Engineer: The target is a TF-B3 domain-containing protein from Saliceae: MEVFNKELKDTDIQFRFSFPSRSLRYLDFAGDFFVDLKVKDSSGKLRVIRCRKRDGDYDKPVLSKGWLQFVADYELRVGDMAVLLREDDHLLGSQFRIEAKRKIILFRKEVWGDVPRAN

The starting nanobody, numbered sequentially along its chain, is: QVQLAETGGGLVQPGGARTLSCAASESIARNSVLGWYRQAPGKPRELVAEISGRGRTKYGDSLKGRFTISRDNAANTVNLQMNNLAPEDTALYYCNAEIQVPYGFTDYWGQGTQVTVSS

A model of the two together, with the target as the first chain:
Amino acid sequence: MEVFNKELKDTDIQFRFSFPSRSLRYLDFAGDFFVDLKVKDSSGKLRVIRCRKRDGDYDKPVLSKGWLQFVADYELRVGDMAVLLREDDHLLGSQFRIEAKRKIILFRKEVWGDVPRAN
Amino acid sequence: QVQLAETGGGLVQPGGARTLSCAASESIARNSVLGWYRQAPGKPRELVAEISGRGRTKYGDSLKGRFTISRDNAANTVNLQMNNLAPEDTALYYCNAEIQVPYGFTDYWGQGTQVTVSS
């Protein structure tokens, strides 16, 4: 199932990914301020990406540790889309998959295409 | 700006024990994650242990049971008890704090303390 899709802004590329508040129901923080997501990317690489709650006037958590390496490995840029999927497996439990999409022109139409891993 | 200072490194005989301590220059927020990493020559830096403000711990592979992380929020310290040390534990050990900043989270690092296990 889809946890989020989000078009990346400059701050998502430069610093951290702002996690959509409506998608928080798919995460279990277990009473702590962060959760580590075990995530498989489209190349098959397993990653750990940390989702952190923030104190103060911030209402959205962020993907911090692990996120910028994913950006670098795929050479993501402003306007690309990140898609997080959750897959439930009765033997392995819940697993996450992350994908990157980019607008391309196909037959004079803009469509979302897969971004291949660059690194 | 948080400054971290490690103490407790040095030369130790195989099978020996050592406690590393890290002091923070200011109070560490409860949503921070504190930890110890190590780096042997020619190897990447690797996680040894981390602990949340609520006391949840995570250890590097095969280190649980020999190494124990603890955190004293009142003293602004994080400690690593290391038991049954072996030559493969020889490394520069770094204190780490993952702390909220205005744009997200960032890691602060100490200068490191050398632990050398020799026969």

Analyst: All structures and outcomes here are computed predictions rather than measurements.

Engineer: Is changing the binder's arginine 54 to lysine and proline 102 to arginine expected to increase affinity?

Analyst: Yes, an increase is expected, and this variant becomes the parent sequence. In CDR2, Lys54 still lies against target Asp32 and Phe33 but loses a hydrogen bond to Gly31. In CDR3, where proline only grazes target Tyr58, Arg102 bonds to it through its own backbone. That bond may help, though neither edit is tested alone.

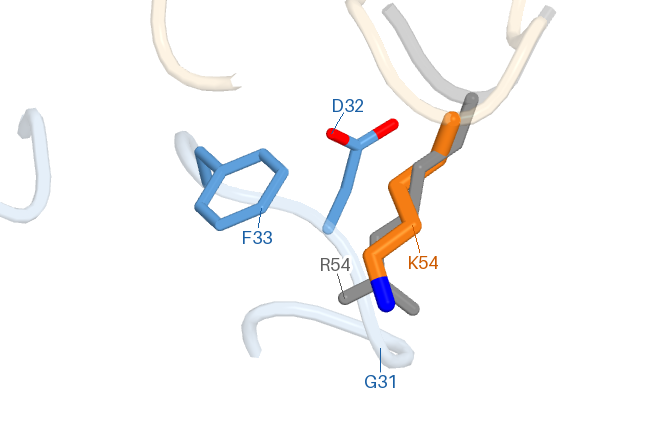
Arginine 54 to lysine, with the old side chain gray, the new one orange, and target Gly31, Asp32 and Phe33 blue. In every panel, a dashed line is a polar contact in that particular model; the discussion ignores those that don't recur across predictions.

Engineer: Does phenylalanine 105 to glutamate make a tighter or looser binder than the parent sequence?

Analyst: Much looser, by prediction. Phe105 in CDR3 rests against target Arg52, Arg54 and Val62, whereas the variant has no reliable placement. Despite the positive charges, this patch probably needs a large nonpolar group against the valine and the arginines' hydrocarbon stems.

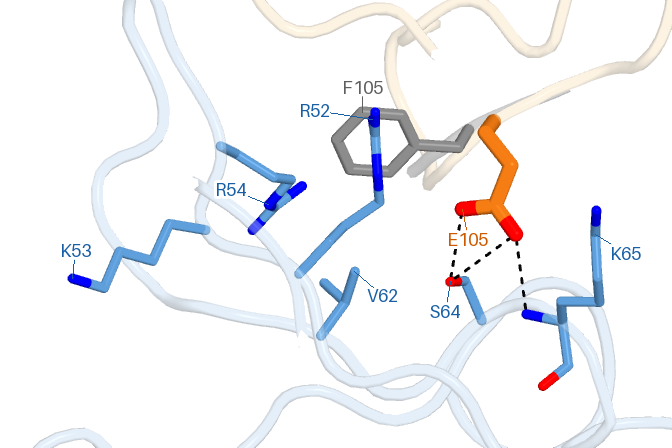
Phenylalanine 105 to glutamate, beside target Arg52, Arg54 and Val62.

Engineer: Should I worry that tyrosine 103 to arginine might wreck binding?

Analyst: No, predicted binding is about the same, and the parent sequence stays. Both residues lean on target Phe15 and hydrogen-bond through their backbone to Arg16. Arginine's long stem apparently substitutes for the ring.

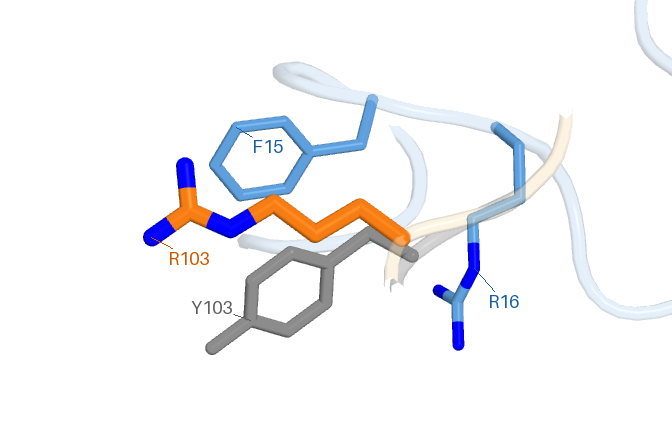
Tyrosine 103 to arginine, beside target Phe15 and Arg16.

Engineer: Is glutamate 50 to glutamine a favourable edit?

Analyst: No, it is predicted to be unfavourable. The salt bridge from CDR2 to target Arg50 becomes a hydrogen bond, and several other contacts shift. Glutamine has nearly the same shape, so the missing charge is the likely cost.

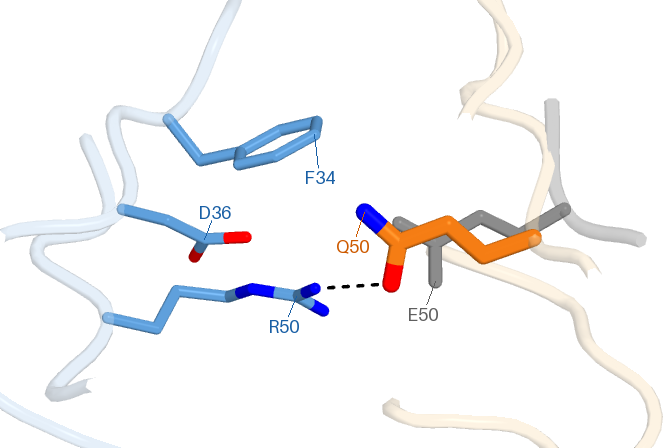
Glutamate 50 to glutamine, with target Phe34, Asp36 and Arg50.

Engineer: Are serine 32 to leucine and glutamate 98 to leucine expected to raise affinity?

Analyst: No, a large decrease is expected, with no dependable bound arrangement. In the parent sequence, Ser32 only brushes target Arg52, while Glu98 forms salt bridges with target Arg50, Arg52 and Lys65. Removing the acid from that basic cluster plausibly hurts, but added bulk at binder position 32 could too.

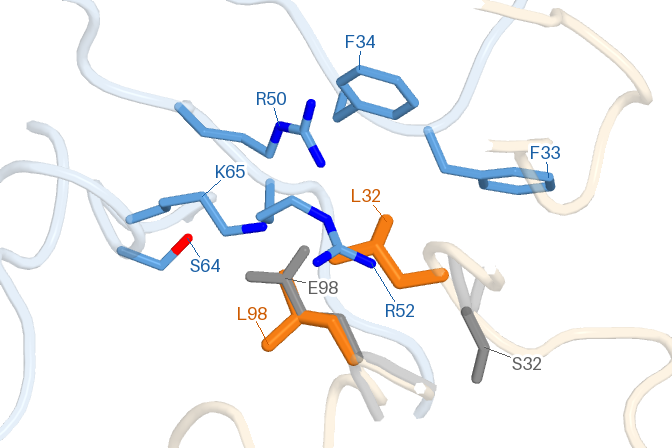
Serine 32 to leucine and glutamate 98 to leucine, overlaid on the parent's pose near target Arg50, Arg52 and Lys65.

Engineer: With glutamine 100 to methionine and tyrosine 103 to methionine, is binding tighter or looser?

Analyst: Far looser in the prediction, which cannot place the variant confidently. Gln100 normally sits against target Arg54 and Asp55, hydrogen-bonding to the latter's backbone, and Tyr103 meets target Phe15. Methionine offers neither an amide nor a ring, and either loss might matter.

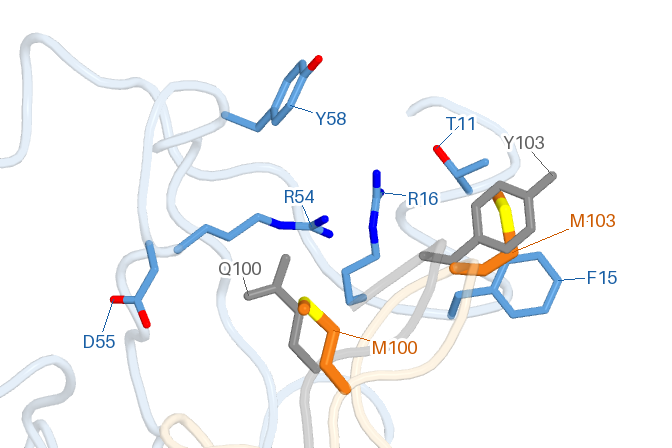
Glutamine 100 to methionine and tyrosine 103 to methionine, with target Phe15, Arg54 and Asp55.

Engineer: Should I be concerned about asparagine 31 to tryptophan with tyrosine 103 to glutamate?

Analyst: Yes, binding is predicted to worsen sharply, and no convincing complex emerges. Asn31 in CDR1 touches target Phe33 and hydrogen-bonds with Arg52 and Lys53. Tryptophan may crowd that spot, or glutamate may suit target Phe15 poorly; this variant cannot separate the two.

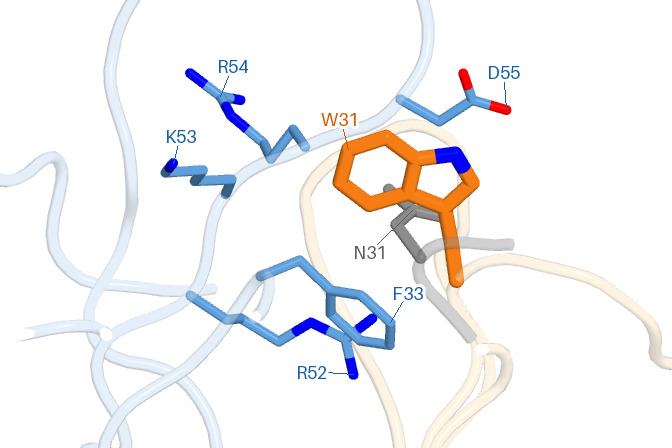
Asparagine 31 to tryptophan, near target Phe33, Arg52 and Lys53.

Engineer: Would you call arginine 56 to lysine favourable?

Analyst: Neutral, as modelled, so it is not kept. Lysine still touches target Asp32 but gives up the salt bridge to it and a hydrogen bond to the backbone of target Phe34. Those bonds seem dispensable, or are offset by binder Lys54 bonding to target Gly31.

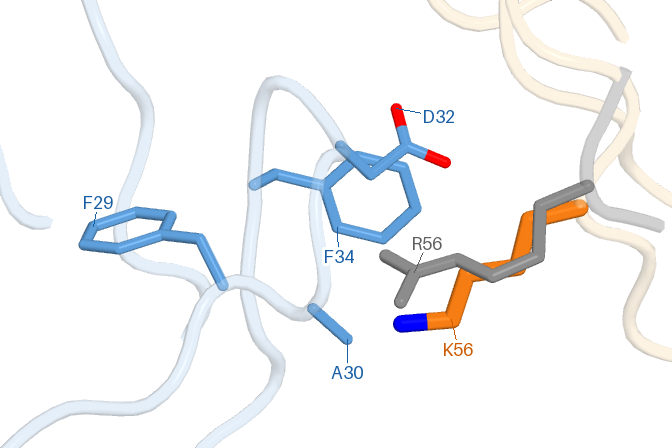
Arginine 56 to lysine, beside target Asp32 and Phe34.

Engineer: Is valine 33 to leucine expected to increase affinity?

Analyst: No real change is expected, and valine stays. Leucine retains the contact with target Phe34 and also reaches Arg50 and Arg52, but the extra contact brings no evident benefit.

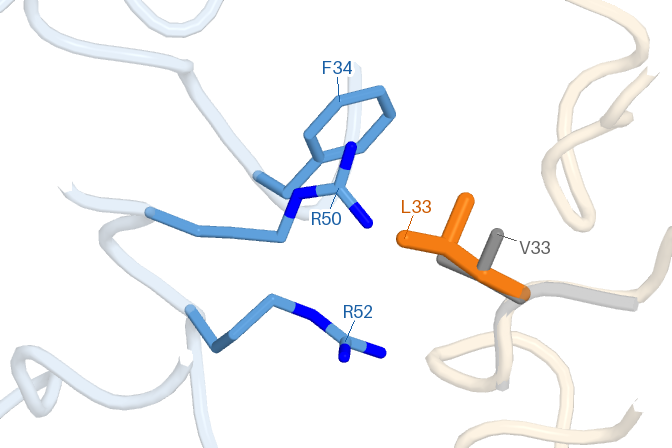
Valine 33 to leucine, with target Phe34, Arg50 and Arg52.

Engineer: Is a variant with arginine 30 to asparagine and phenylalanine 105 to aspartate tighter or looser?

Analyst: It is predicted to be much looser, without a trustworthy pose. The edits replace the arginine lying on target Phe33 and the ring covering target Arg52, Arg54 and Val62. The result echoes glutamate at binder position 105, although the other edit may contribute.

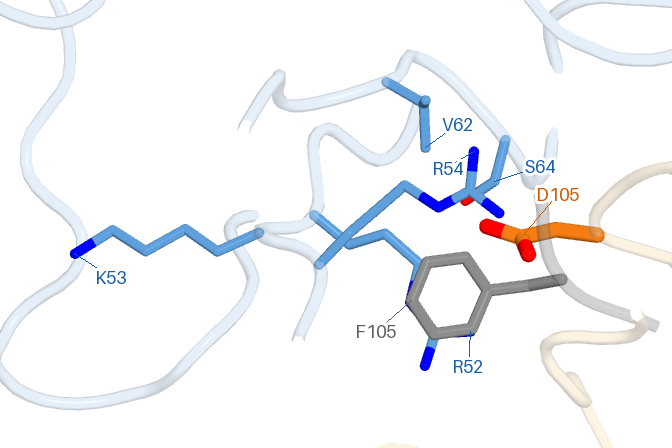
Phenylalanine 105 to aspartate, near target Arg52, Arg54 and Val62.

Engineer: Could serine 52 to tyrosine with glutamine 100 to tyrosine damage binding?

Analyst: Yes, predicted binding falls steeply, and the binder's placement becomes uncertain. Little Ser52 hydrogen-bonds to target Asp32 and fits against Phe34, where tyrosine may lack room. Replacing Gln100 also removes the amide that bonds to target Asp55, so either edit could be responsible.

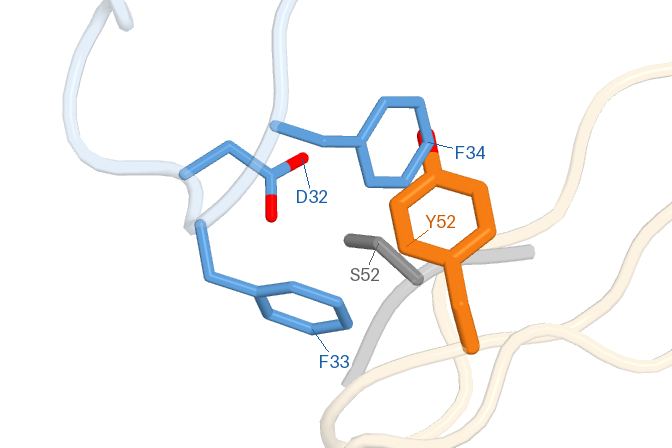
Serine 52 to tyrosine, beside target Asp32, Phe33 and Phe34.

Engineer: Is arginine 30 to glutamate with phenylalanine 105 to proline favourable?

Analyst: No, the pair is computed to be strongly unfavourable. Glu30 loses arginine's contact with target Phe33 and finds no lasting partner. Pro105 touches target Arg52, Val62 and Ser64 but misses Arg54. Reduced packing at either site may explain the drop.

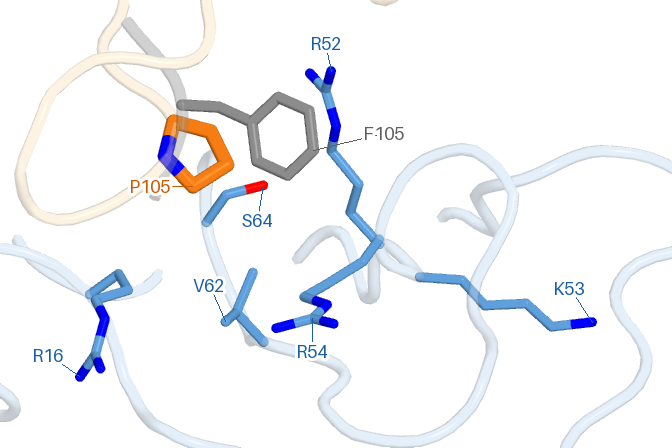
Phenylalanine 105 to proline, with target Arg52, Arg54, Val62 and Ser64.

Engineer: Should we expect higher affinity from glutamate 98 to aspartate?

Analyst: Yes, an increase is expected, and the edit joins the parent sequence. Asp98 gives up the salt bridge to target Arg50, keeps those to Arg52 and Lys65, and adds a hydrogen bond from its backbone to Arg52. Binder Asp107 also gains a salt bridge with target Lys65. The shorter acid may let CDR3 settle more snugly while preserving its charge.

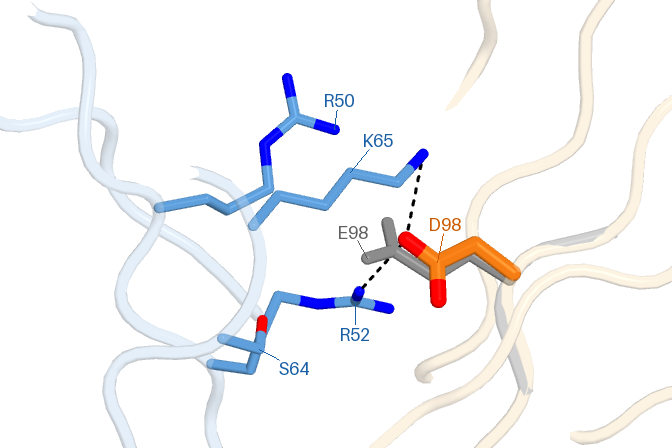
Glutamate 98 to aspartate, among target Arg50, Arg52 and Lys65.

Engineer: Against that parent sequence, do serine 32 to threonine and valine 33 to isoleucine tighten or loosen binding?

Analyst: They tighten it in the prediction, and both carry forward. Thr32, like serine, only skims target Arg52. Ile33 extends from target Phe34 to Arg50 and Arg52. Leucine reaches the same residues without benefit, so contacts alone don't explain the gain. Isoleucine's branching, the threonine or the presence of binder Asp98 might matter.

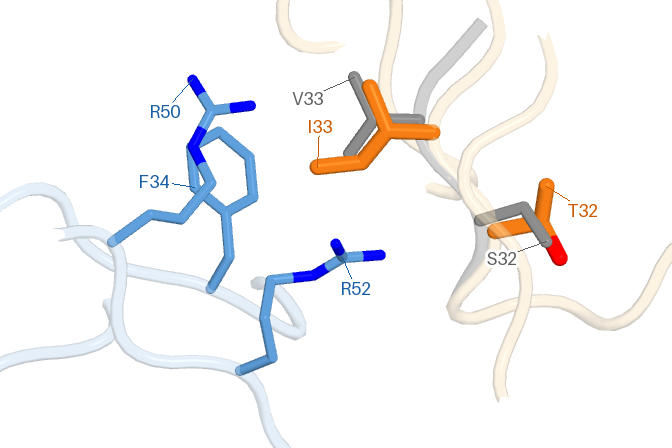
Serine 32 to threonine and valine 33 to isoleucine, with target Phe34, Arg50 and Arg52.

Engineer: Is arginine 30 to leucine with asparagine 31 to arginine cause for worry?

Analyst: No, modelled binding is essentially unchanged, and the parent sequence stands. Both positions still touch target Phe33. Arg31 keeps its backbone bond to target Arg52, trades a bond to Lys53 for one to Arg54, and reaches Asp55. Binder Asp98 loses its backbone bond, so gains and losses may cancel.

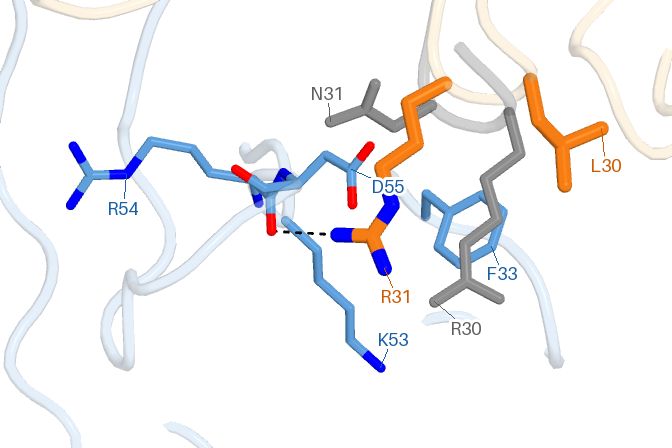
Arginine 30 to leucine and asparagine 31 to arginine, near target Phe33, Arg54 and Asp55.

Engineer: Does glutamate 50 to tyrosine favour binding?

Analyst: No, the prediction is unfavourable. Tyrosine lies against target Phe34 and hydrogen-bonds to Asp36, but forfeits the salt bridge to Arg50. As with glutamine, losing the charge here seems costly, even though binder Asp98 now pairs with that arginine.

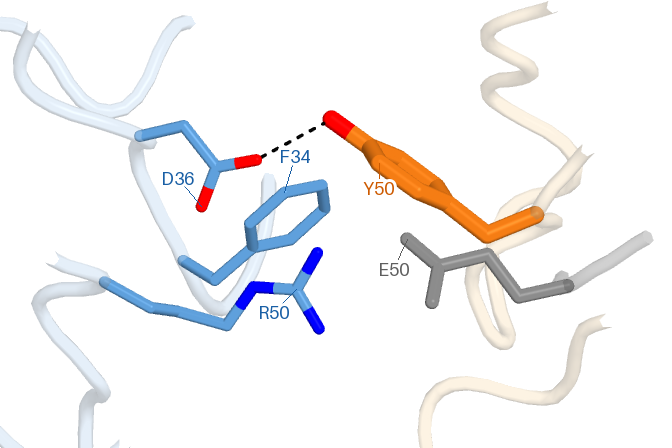
Glutamate 50 to tyrosine, beside target Phe34, Asp36 and Arg50.

Engineer: Which design is best overall?

Analyst: The one combining serine 32 to threonine, valine 33 to isoleucine, arginine 54 to lysine, glutamate 98 to aspartate and proline 102 to arginine: QVQLAETGGGLVQPGGARTLSCAASESIARNTILGWYRQAPGKPRELVAEISGKGRTKYGDSLKGRFTISRDNAANTVNLQMNNLAPEDTALYYCNADIQVRYGFTDYWGQGTQVTVSS

It is predicted to bind far better than the start, with moderate confidence in its interface.

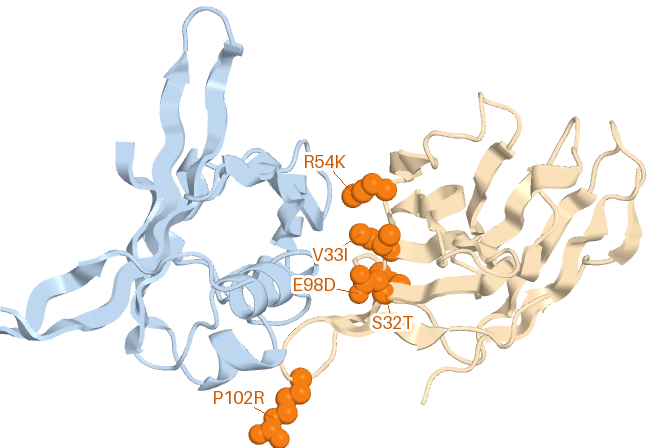
The final complex, with the target pale blue, the binder pale orange, and side chains differing from the start as orange spheres.

Engineer: What does this target want from a binder?

Analyst: The predictions favour acids facing its basic strands: binder Glu50 for target Arg50, Asp98 for target Arg52 and Lys65, and Asp107 for that same lysine. They also favour nonpolar packing, with Phe105 over target Arg52, Arg54 and Val62, and Ile33, introduced alongside Thr32, against target Phe34.

Binder positions 30, 31, 56 and 103 tolerate some substitutions that preserve their packing. Small Ser52 and the amide of Gln100 look worth keeping, though that evidence comes only from paired edits. Above all, the predictions argue against neutralising binder positions 50 or 98, or exchanging the ring at 105 for an acid, however positive its surroundings look.